# Designing a minibinder for DNA polymerase III subunit chi

A tryptophan near the end of a helix, followed by a serine-rich loop, marks this site on DNA polymerase III subunit chi from a gammaproteobacterium.

Target sequence: MTRIDFYILASDDPRQRLVTACRIAEKAWRQGMRVFLHAPEQAQALDDLLWTFSSGSFVPHGLQDDEDAPEQPVLVGTGGEPGPEHADVLINLSDEIPPFFTRFRRLAEVLHRSPPVLEQGRARFRHYRERGYELHTHNL

Starting binder, 64 residues: MTFDEFTEAAKKKAEYLIEKGSKEEIFDYLEELKEIGMENREELSKENYKKLKEIMAELSEKLQ

This is the structural model for those sequences.
Amino acid sequence: MTRIDFYILASDDPRQRLVTACRIAEKAWRQGMRVFLHAPEQAQALDDLLWTFSSGSFVPHGLQDDEDAPEQPVLVGTGGEPGPEHADVLINLSDEIPPFFTRFRRLAEVLHRSPPVLEQGRARFRHYRERGYELHTHNL
Amino acid sequence: MTFDEFTEAAKKKAEYLIEKGSKEEIFDYLEELKEIGMENREELSKENYKKLKEIMAELSEKLQ
């Protein structure tokens, strides 16, 4: 059953949300996990950020639609469900529940402190709690 | 220099640095390649982009 981790930032800055997602992805990748970043509206910005967010490191990554997507340990989603090679960690940067999240061992919900994002996040938290998922909250 | 020539030169330099370079030299070259890759992403062929990512991953692993 998917474990769900909520990461709640101190900032309301959308860029900090993306940076935090990159850090979660890097940590998971270094632990040997394969990561899918679900960000259909911000996929290119996230792909760019993965190049530069960590000095002295490069997180191997690609876009979901690339030919070499199955080979990449970190994959940035462009809208759809990923292939079977990515089932360890899902990072949700959309405002909705990804319908395919149950395929993953972990779901990371990343929220900055803008009121609409927090309100939508509370709705998803209640949805998971009502269905008995293991939930953890991290105030960053 | 074409991007084919660039990626071949980058591969050779990375192989040298992995074997003989200091961590400072590897760090500096990795950061240089990240900047070039980012600035030229839309102009790199898919093959050269994949090769560049592989080179950067190897340099990154050496620094860990």
């Amino acid at each position: 059953m998917t474990r769900i981790d909520f990461y709640i930032l101190a900032s309301d800055d959308p860029r900090q949300r993306l940076v935090t997602a990159c850090r979660i992805a890097e940590k998971a990748w270094r632990q040997g996990m394969r990561v899918f970043l679900h960000a259909p509206e911000q996929a290119q910005a996230l792909d760019d950020l993965l190049w530069t967010f960590s000095s002295g490191s490069f997180v191997p990554h690609g876009l979901q639609d690339d030919e070499d997507a199955p080979e990449q340990p970190v994959l940035v989603g462009t809208g759809g469900e990923p292939g079977p090679e990515h089932a360890d960690v899902l990072i949700n940067l959309s405002d909705e529940i990804p319908p395919f999240f149950t395929r993953f061992r972990r779901l990371a919900e990343v929220l900055h402190r803008s009121p609409p994002v927090l309100e939508q996040g509370r709705a998803r938290f209640r949805h998971y709690r009502e269905r008995g998922y293991e939930l953890h909250t991290h105030n960053l | 220099m074409t991007f084919d020539e660039f990626t071949e030169a980058a591969k050779k330099k990375a192989e040298y640095l992995i074997e003989k370079g200091s961590k400072e030299e590897i760090f500096d070259y990795l950061e240089e390649l990240k900047e070039i890759g980012m600035e030229n992403r839309e102009e790199l062929s898919k093959e050269n982009y994949k090769k560049l990512k592989e080179i950067m991953a190897e340099l990154s692993e050496k620094l860990q």

All structures and outcomes here are computed, so every verdict reflects a prediction and not a binding measurement.

The tryptophan is target W51, and the loop includes target S54, S55, G56, S57 and F58. The binder meets this surface with its second and third helices. Each step makes substitutions in the template, the best design so far, and is judged against it. Residues belong to the binder unless marked as the target's.

## K34V+R41L+M56W

What happens when two charges go and a methionine becomes tryptophan? Predicted affinity falls sharply.

In the template, K34 lies against target W51 and hydrogen-bonds to the loop backbone, R41 pairs with target D47 and D48, and M56 touches target W51 and F58. Valine and leucine cannot make those polar bonds, and tryptophan needs more room. The variant has no reliable placement, and no single substitution can be blamed.

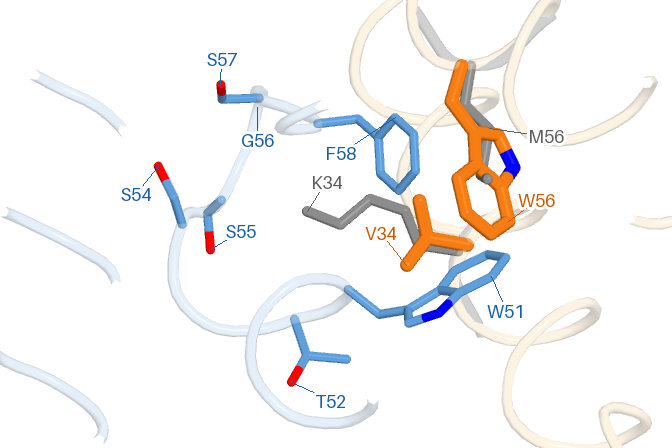
K34V and M56W, overlaid on the earlier pose near target W51 and S54–F58, with old side chains gray, new ones orange and target residues blue. Only one of the repeated predictions is pictured each time, with dashes for its possible hydrogen bonds; only those that persist from model to model count as bonds in the text.

## L30M+E31I+Q64N

How do two changes in helix 2 combine with a shorter final residue? The variant is far less likely to bind, by the model.

L30 normally rests on target G56 and S57, E31 hydrogen-bonds to the backbone of target G56, and Q64 bonds to target R30. Isoleucine has no polar side-chain group to replace that of E31, but without a dependable pose the cause stays open.

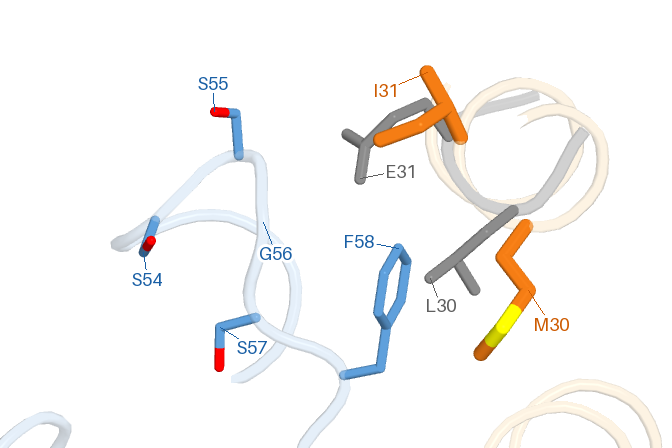
E31I and L30M beside target S54–F58.

## L30I

Does it matter where a side chain branches? This swap is predicted to impair binding severely.

I30 keeps the contact with target G56 but loses target S57. Elsewhere, A57 reaches target P60, while K53 parts from target D68 and S60 from the side of target F58. Branching nearer the backbone may fit this loop poorly.

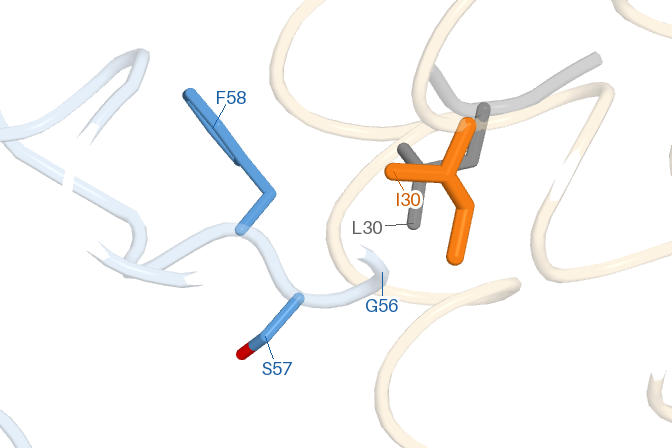
L30I near target G56, S57 and F58.

## M38F

What does an aromatic ring do in helix 2? Predicted affinity rises, and M38F enters the template.

Like methionine, F38 sits against target D48 and W51, possibly covering the tryptophan with a firmer nonpolar surface. K34 also gains a contact with target F58, and S60 a hydrogen bond to target R30.

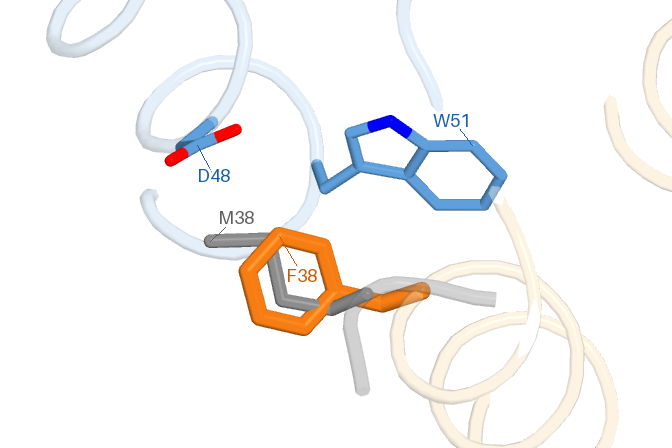
M38F with target D48 and W51.

## L30P

And proline at position 30? The predicted effect is strongly negative.

No convincing pose replaces the one in which leucine covers target G56 and S57. Proline lacks a backbone amide hydrogen, so it probably distorts helix 2 as well as shortening the side chain.

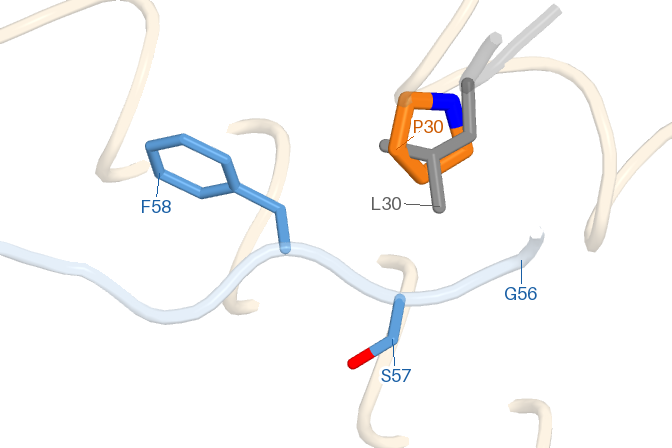
L30P laid onto the earlier pose, by target G56, S57 and F58.

## F27L+E31M+L63M

How do three nonpolar replacements fare? They score far below the template.

L27 keeps target G56 but loses target S55. M31 only grazes target S55 and gives up the backbone hydrogen bond, while M63 hardly reaches target G56. Despite new contacts around target W51, the hold on the loop appears to loosen.

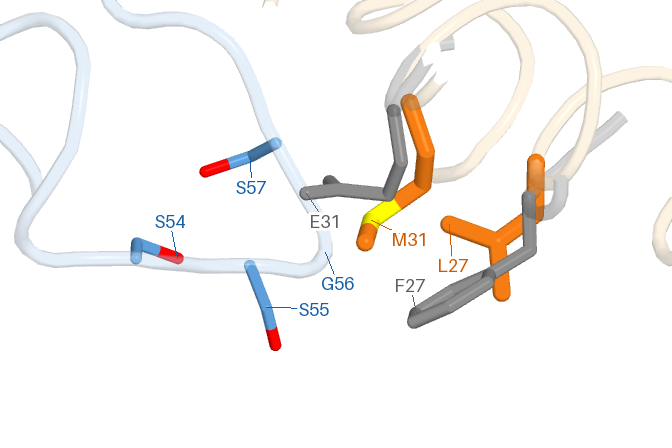
E31M and F27L alongside target S54–S57.

## K23R

What comes of trading one positive residue for another? Predicted binding is essentially unchanged, and K23 stays.

Neither side chain at this helix 2 position makes a lasting contact with the target, which probably explains the indifference.

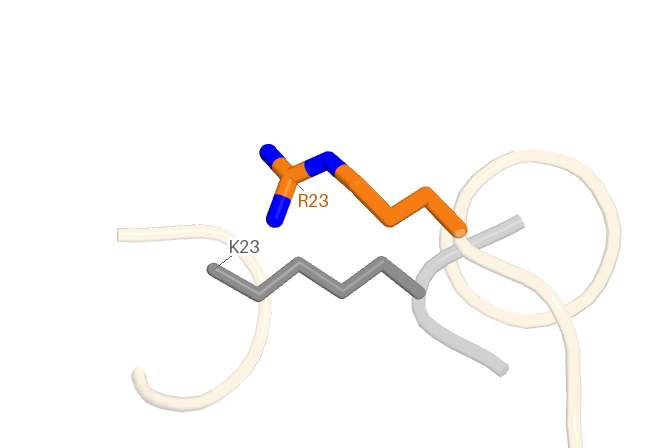
K23R, with no target residue near enough to draw.

## K20N+F38Y+K50I

What if the ring gains a hydroxyl while two lysines are replaced? The design is less likely to bind, by the model.

Position 20, in helix 1, stays off the interface, and Y38 keeps the contacts with target D48 and W51. In helix 3, I50 forfeits the salt bridge to target E71 and merely brushes target D68. That loss or the added hydroxyl could be responsible.

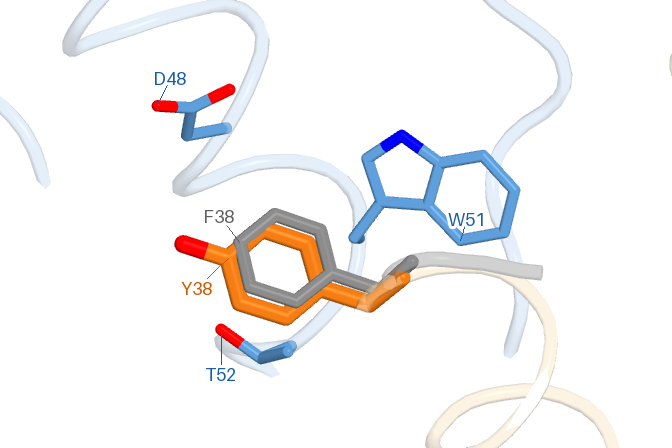
F38Y near target D48, W51 and T52.

## Y49S

How does helix 3 respond to serine in place of tyrosine? The substitution is predicted to improve binding and is carried forward.

Y49 lies against target W51, whereas S49 has no stable partner. K53 now reaches that tryptophan, A57 meets target P60, and S60 bonds to target S57, although salt bridges from K46 and K53 disappear. Removing the ring may let the helix settle more favorably.

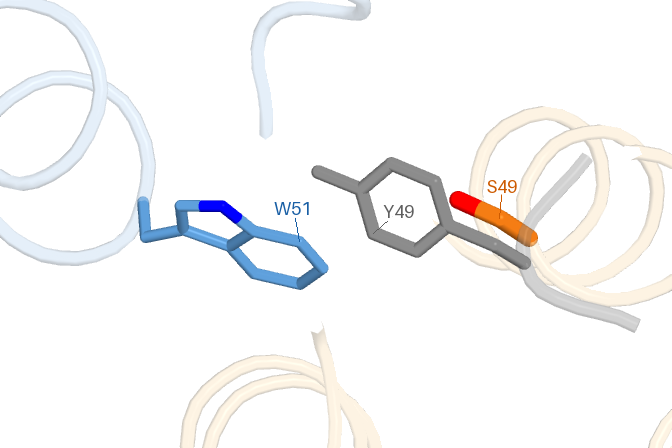
Y49S beside target W51.

## K50S+K53I+A57E

What follows when helix 3 trades two positive charges for a negative one? Predicted affinity drops steeply.

S50 loses the salt bridge to target E71. I53 touches target F58 and P60 but loses target W51 and the hydrogen bond to the backbone of target H61. E57 extends past target P60 to target W29. This step cannot separate their effects.

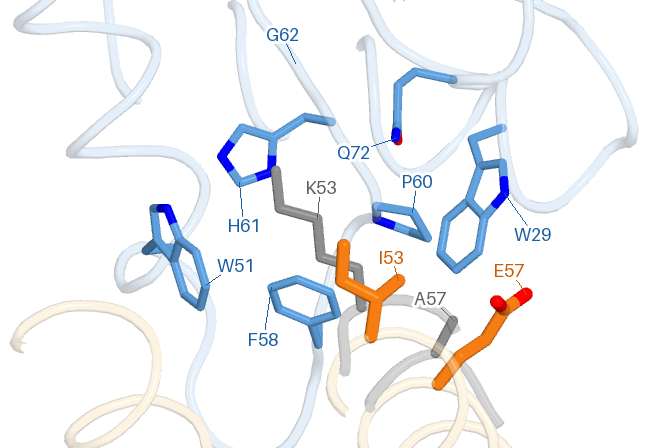
K53I and A57E among target W29, W51, F58, P60 and H61.

## A57E

What does the glutamate do alone? It scores far below the template too.

E57 again touches target W29 as well as P60. The extra contact likely comes at the price of crowding a charged group against nonpolar rings, where alanine fits easily.

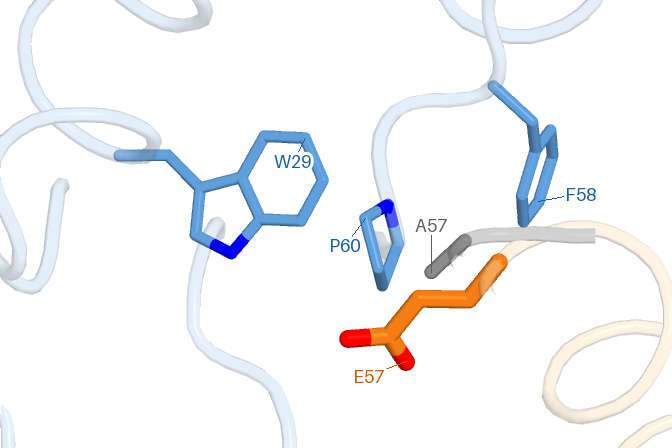
A57E with target W29, F58 and P60.

## M56Q

Can glutamine stand in for methionine? The model makes binding much less likely.

M56 lies against target W51 and F58, and the variant has no trustworthy pose. The two side chains are similar in length, which suggests that a polar amide is unwelcome between these aromatics.

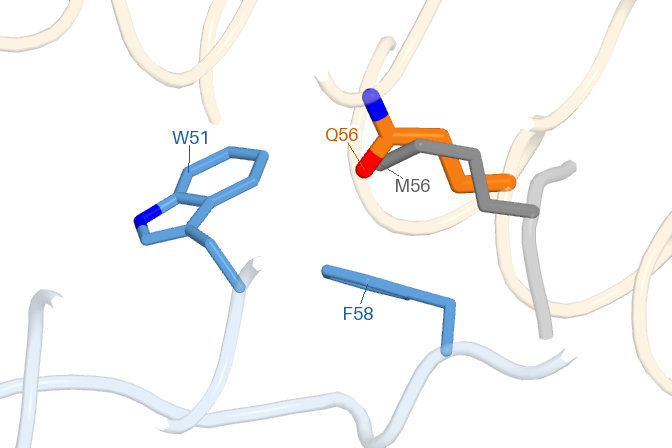
M56Q near target W51 and F58.

## E31D+K53N+E61A

What is the effect of shortening three side chains? The predicted effect is large and negative.

D31 preserves the loop contacts, and A61 gives up only faint ones with target W29 and R30. N53 keeps target F58 but loses target W51 and the bond to target H61. Position 53 is a plausible cause, though not an isolated one.

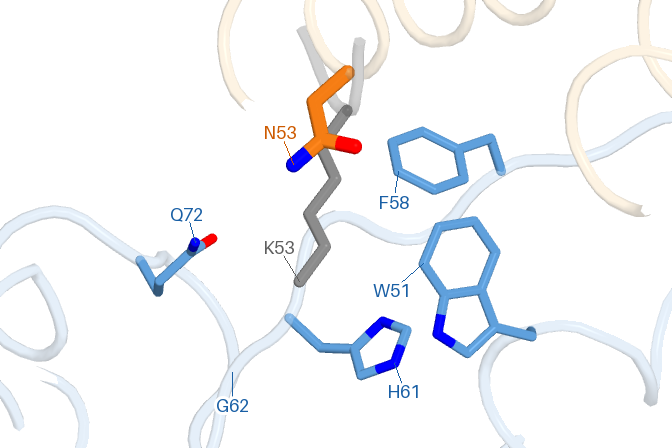
K53N by target W51, F58 and H61.

## F38L

How does leucine compare with phenylalanine at position 38? The two score about the same, so F38 remains.

L38 still covers target D48 and W51, though A57 slips off target P60. A suitably shaped hydrophobic group seems sufficient here, aromatic or not.

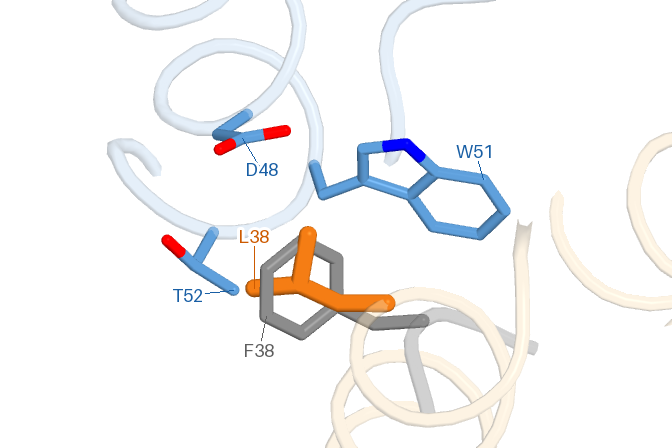
F38L against target D48, W51 and T52.

## K53L

And leucine at position 53? It is predicted to impair binding greatly.

L53 retains the packing on target W51 and F58 but cannot hydrogen-bond to the backbone of target H61. Isoleucine and asparagine miss that bond too. Lysine apparently does two jobs, packing with its stem and bonding with its tip.

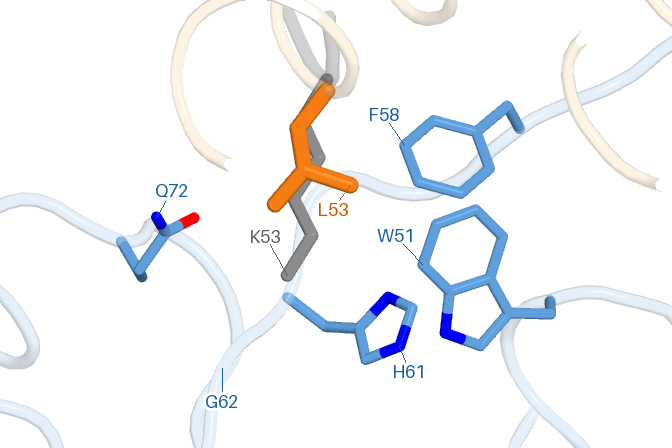
K53L near target W51, F58 and H61.

## F27Y+L30E+K50R

What happens when two nonpolar residues gain polar groups and lysine becomes arginine? Predicted affinity falls.

Y27 hydrogen-bonds to target S55, and R50 maintains the salt bridge to target E71. E30 keeps target S57 but loses target G56, and S60 stops packing on target F58. Leucine's removal may be the cost, although the substitutions are not separated.

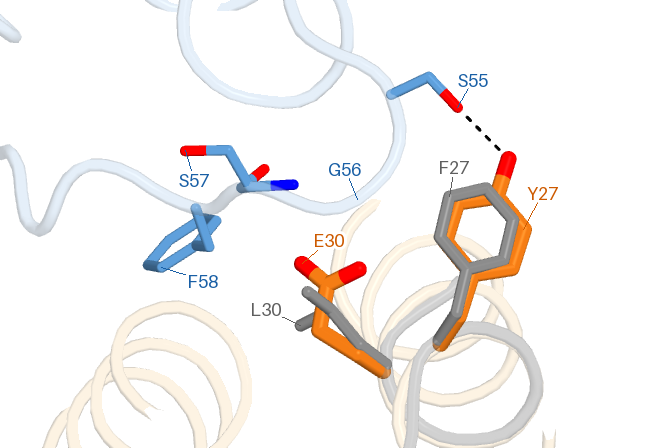
L30E and F27Y beside target S55–F58.

## K50V+M56A+E61D

How do three smaller residues in helix 3 fare? The design is more likely to bind, by the model, and all three join the template.

V50 packs on target E71 in place of the salt bridge. A56 touches target F58 but not W51, and D61 turns a faint contact into a salt bridge with target R30. Meanwhile, K34 gains packing on target W51, K46 meets target D68, and S49 hydrogen-bonds to that aspartate. Smaller side chains may allow a closer fit, but the credit belongs to the set.

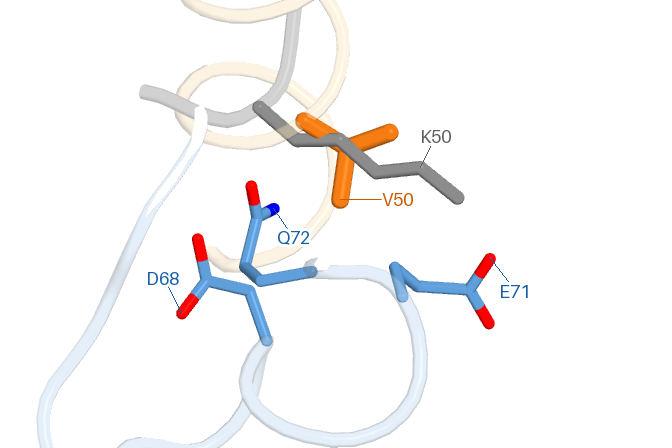
K50V with target D68, E71 and Q72.

## V50A

What if position 50 shrinks further? The predicted effect is negative.

A50 loses target E71 and scarcely reaches target D68. K46 lets go of target E67 and D68, and K34 of target W51. Valine's two methyl groups seem to help seat this part of the helix.

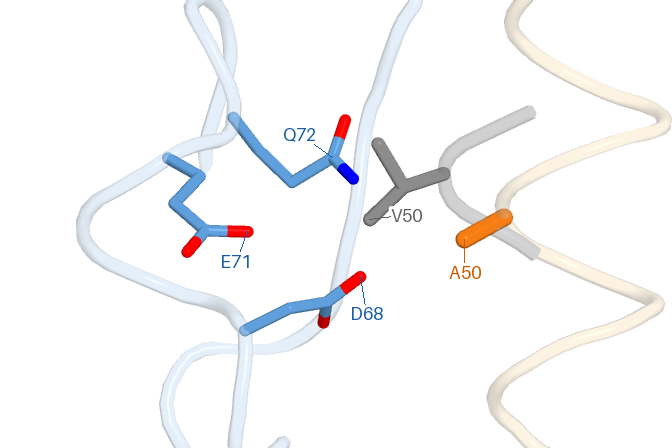
V50A near target D68, E71 and Q72.

## K13L+E32Y+E35K

What do changes spread over helices 1 and 2 contribute? Predicted affinity holds about level, and the template is kept.

None of these positions engages the target steadily, before or after, so the changes probably leave the interface undisturbed.

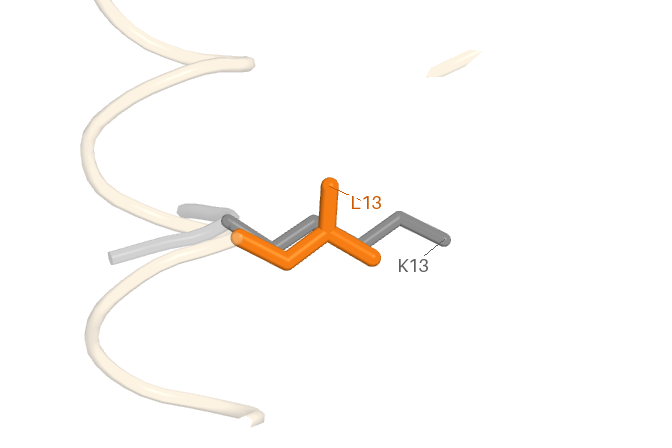
K13L, with no target residue close enough to show.

## What this target wants from a binder

The best design carries M38F+Y49S+K50V+M56A+E61D. It scores far above the start, and its interface is predicted with confidence.

Final sequence: MTFDEFTEAAKKKAEYLIEKGSKEEIFDYLEELKEIGFENREELSKENSVKLKEIAAELSDKLQ

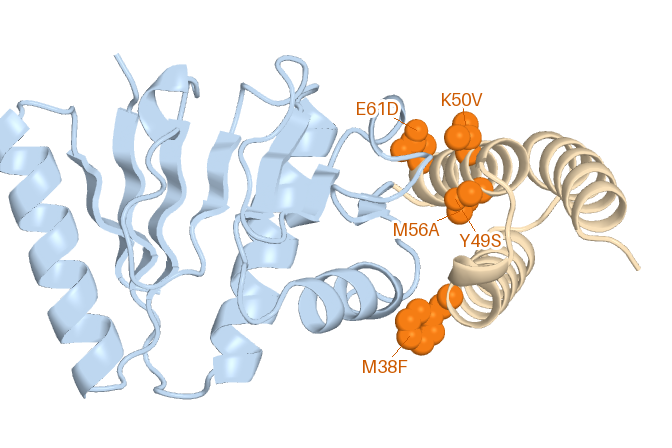
The final complex, with the target pale blue, the binder pale orange and side chains that differ from the start as orange spheres.

Around target W51 and F58, the predictions favor phenylalanine or leucine at binder position 38, serine over tyrosine at 49, and lysine at 53, which both packs and reaches the backbone of target H61. Position 56 appears to suit a nonpolar residue, with alanine accepted as part of a set.

Along the target's serine-rich loop, they favor leucine at 30. F27, E31, K34 and L63 supply packing and backbone hydrogen bonds there, although they are only changed in combinations. S60 also bonds to the loop backbone.

At the edges, they favor alanine at 57 against target W29 and P60, and valine over alanine at 50. R41 and D61 pair with target D48 and R30, though neither is tested alone.

The predictions argue against isoleucine or proline at 30, leucine at 53, glutamine at 56 and glutamate at 57. Changes away from the interface make little predicted difference when tried by themselves.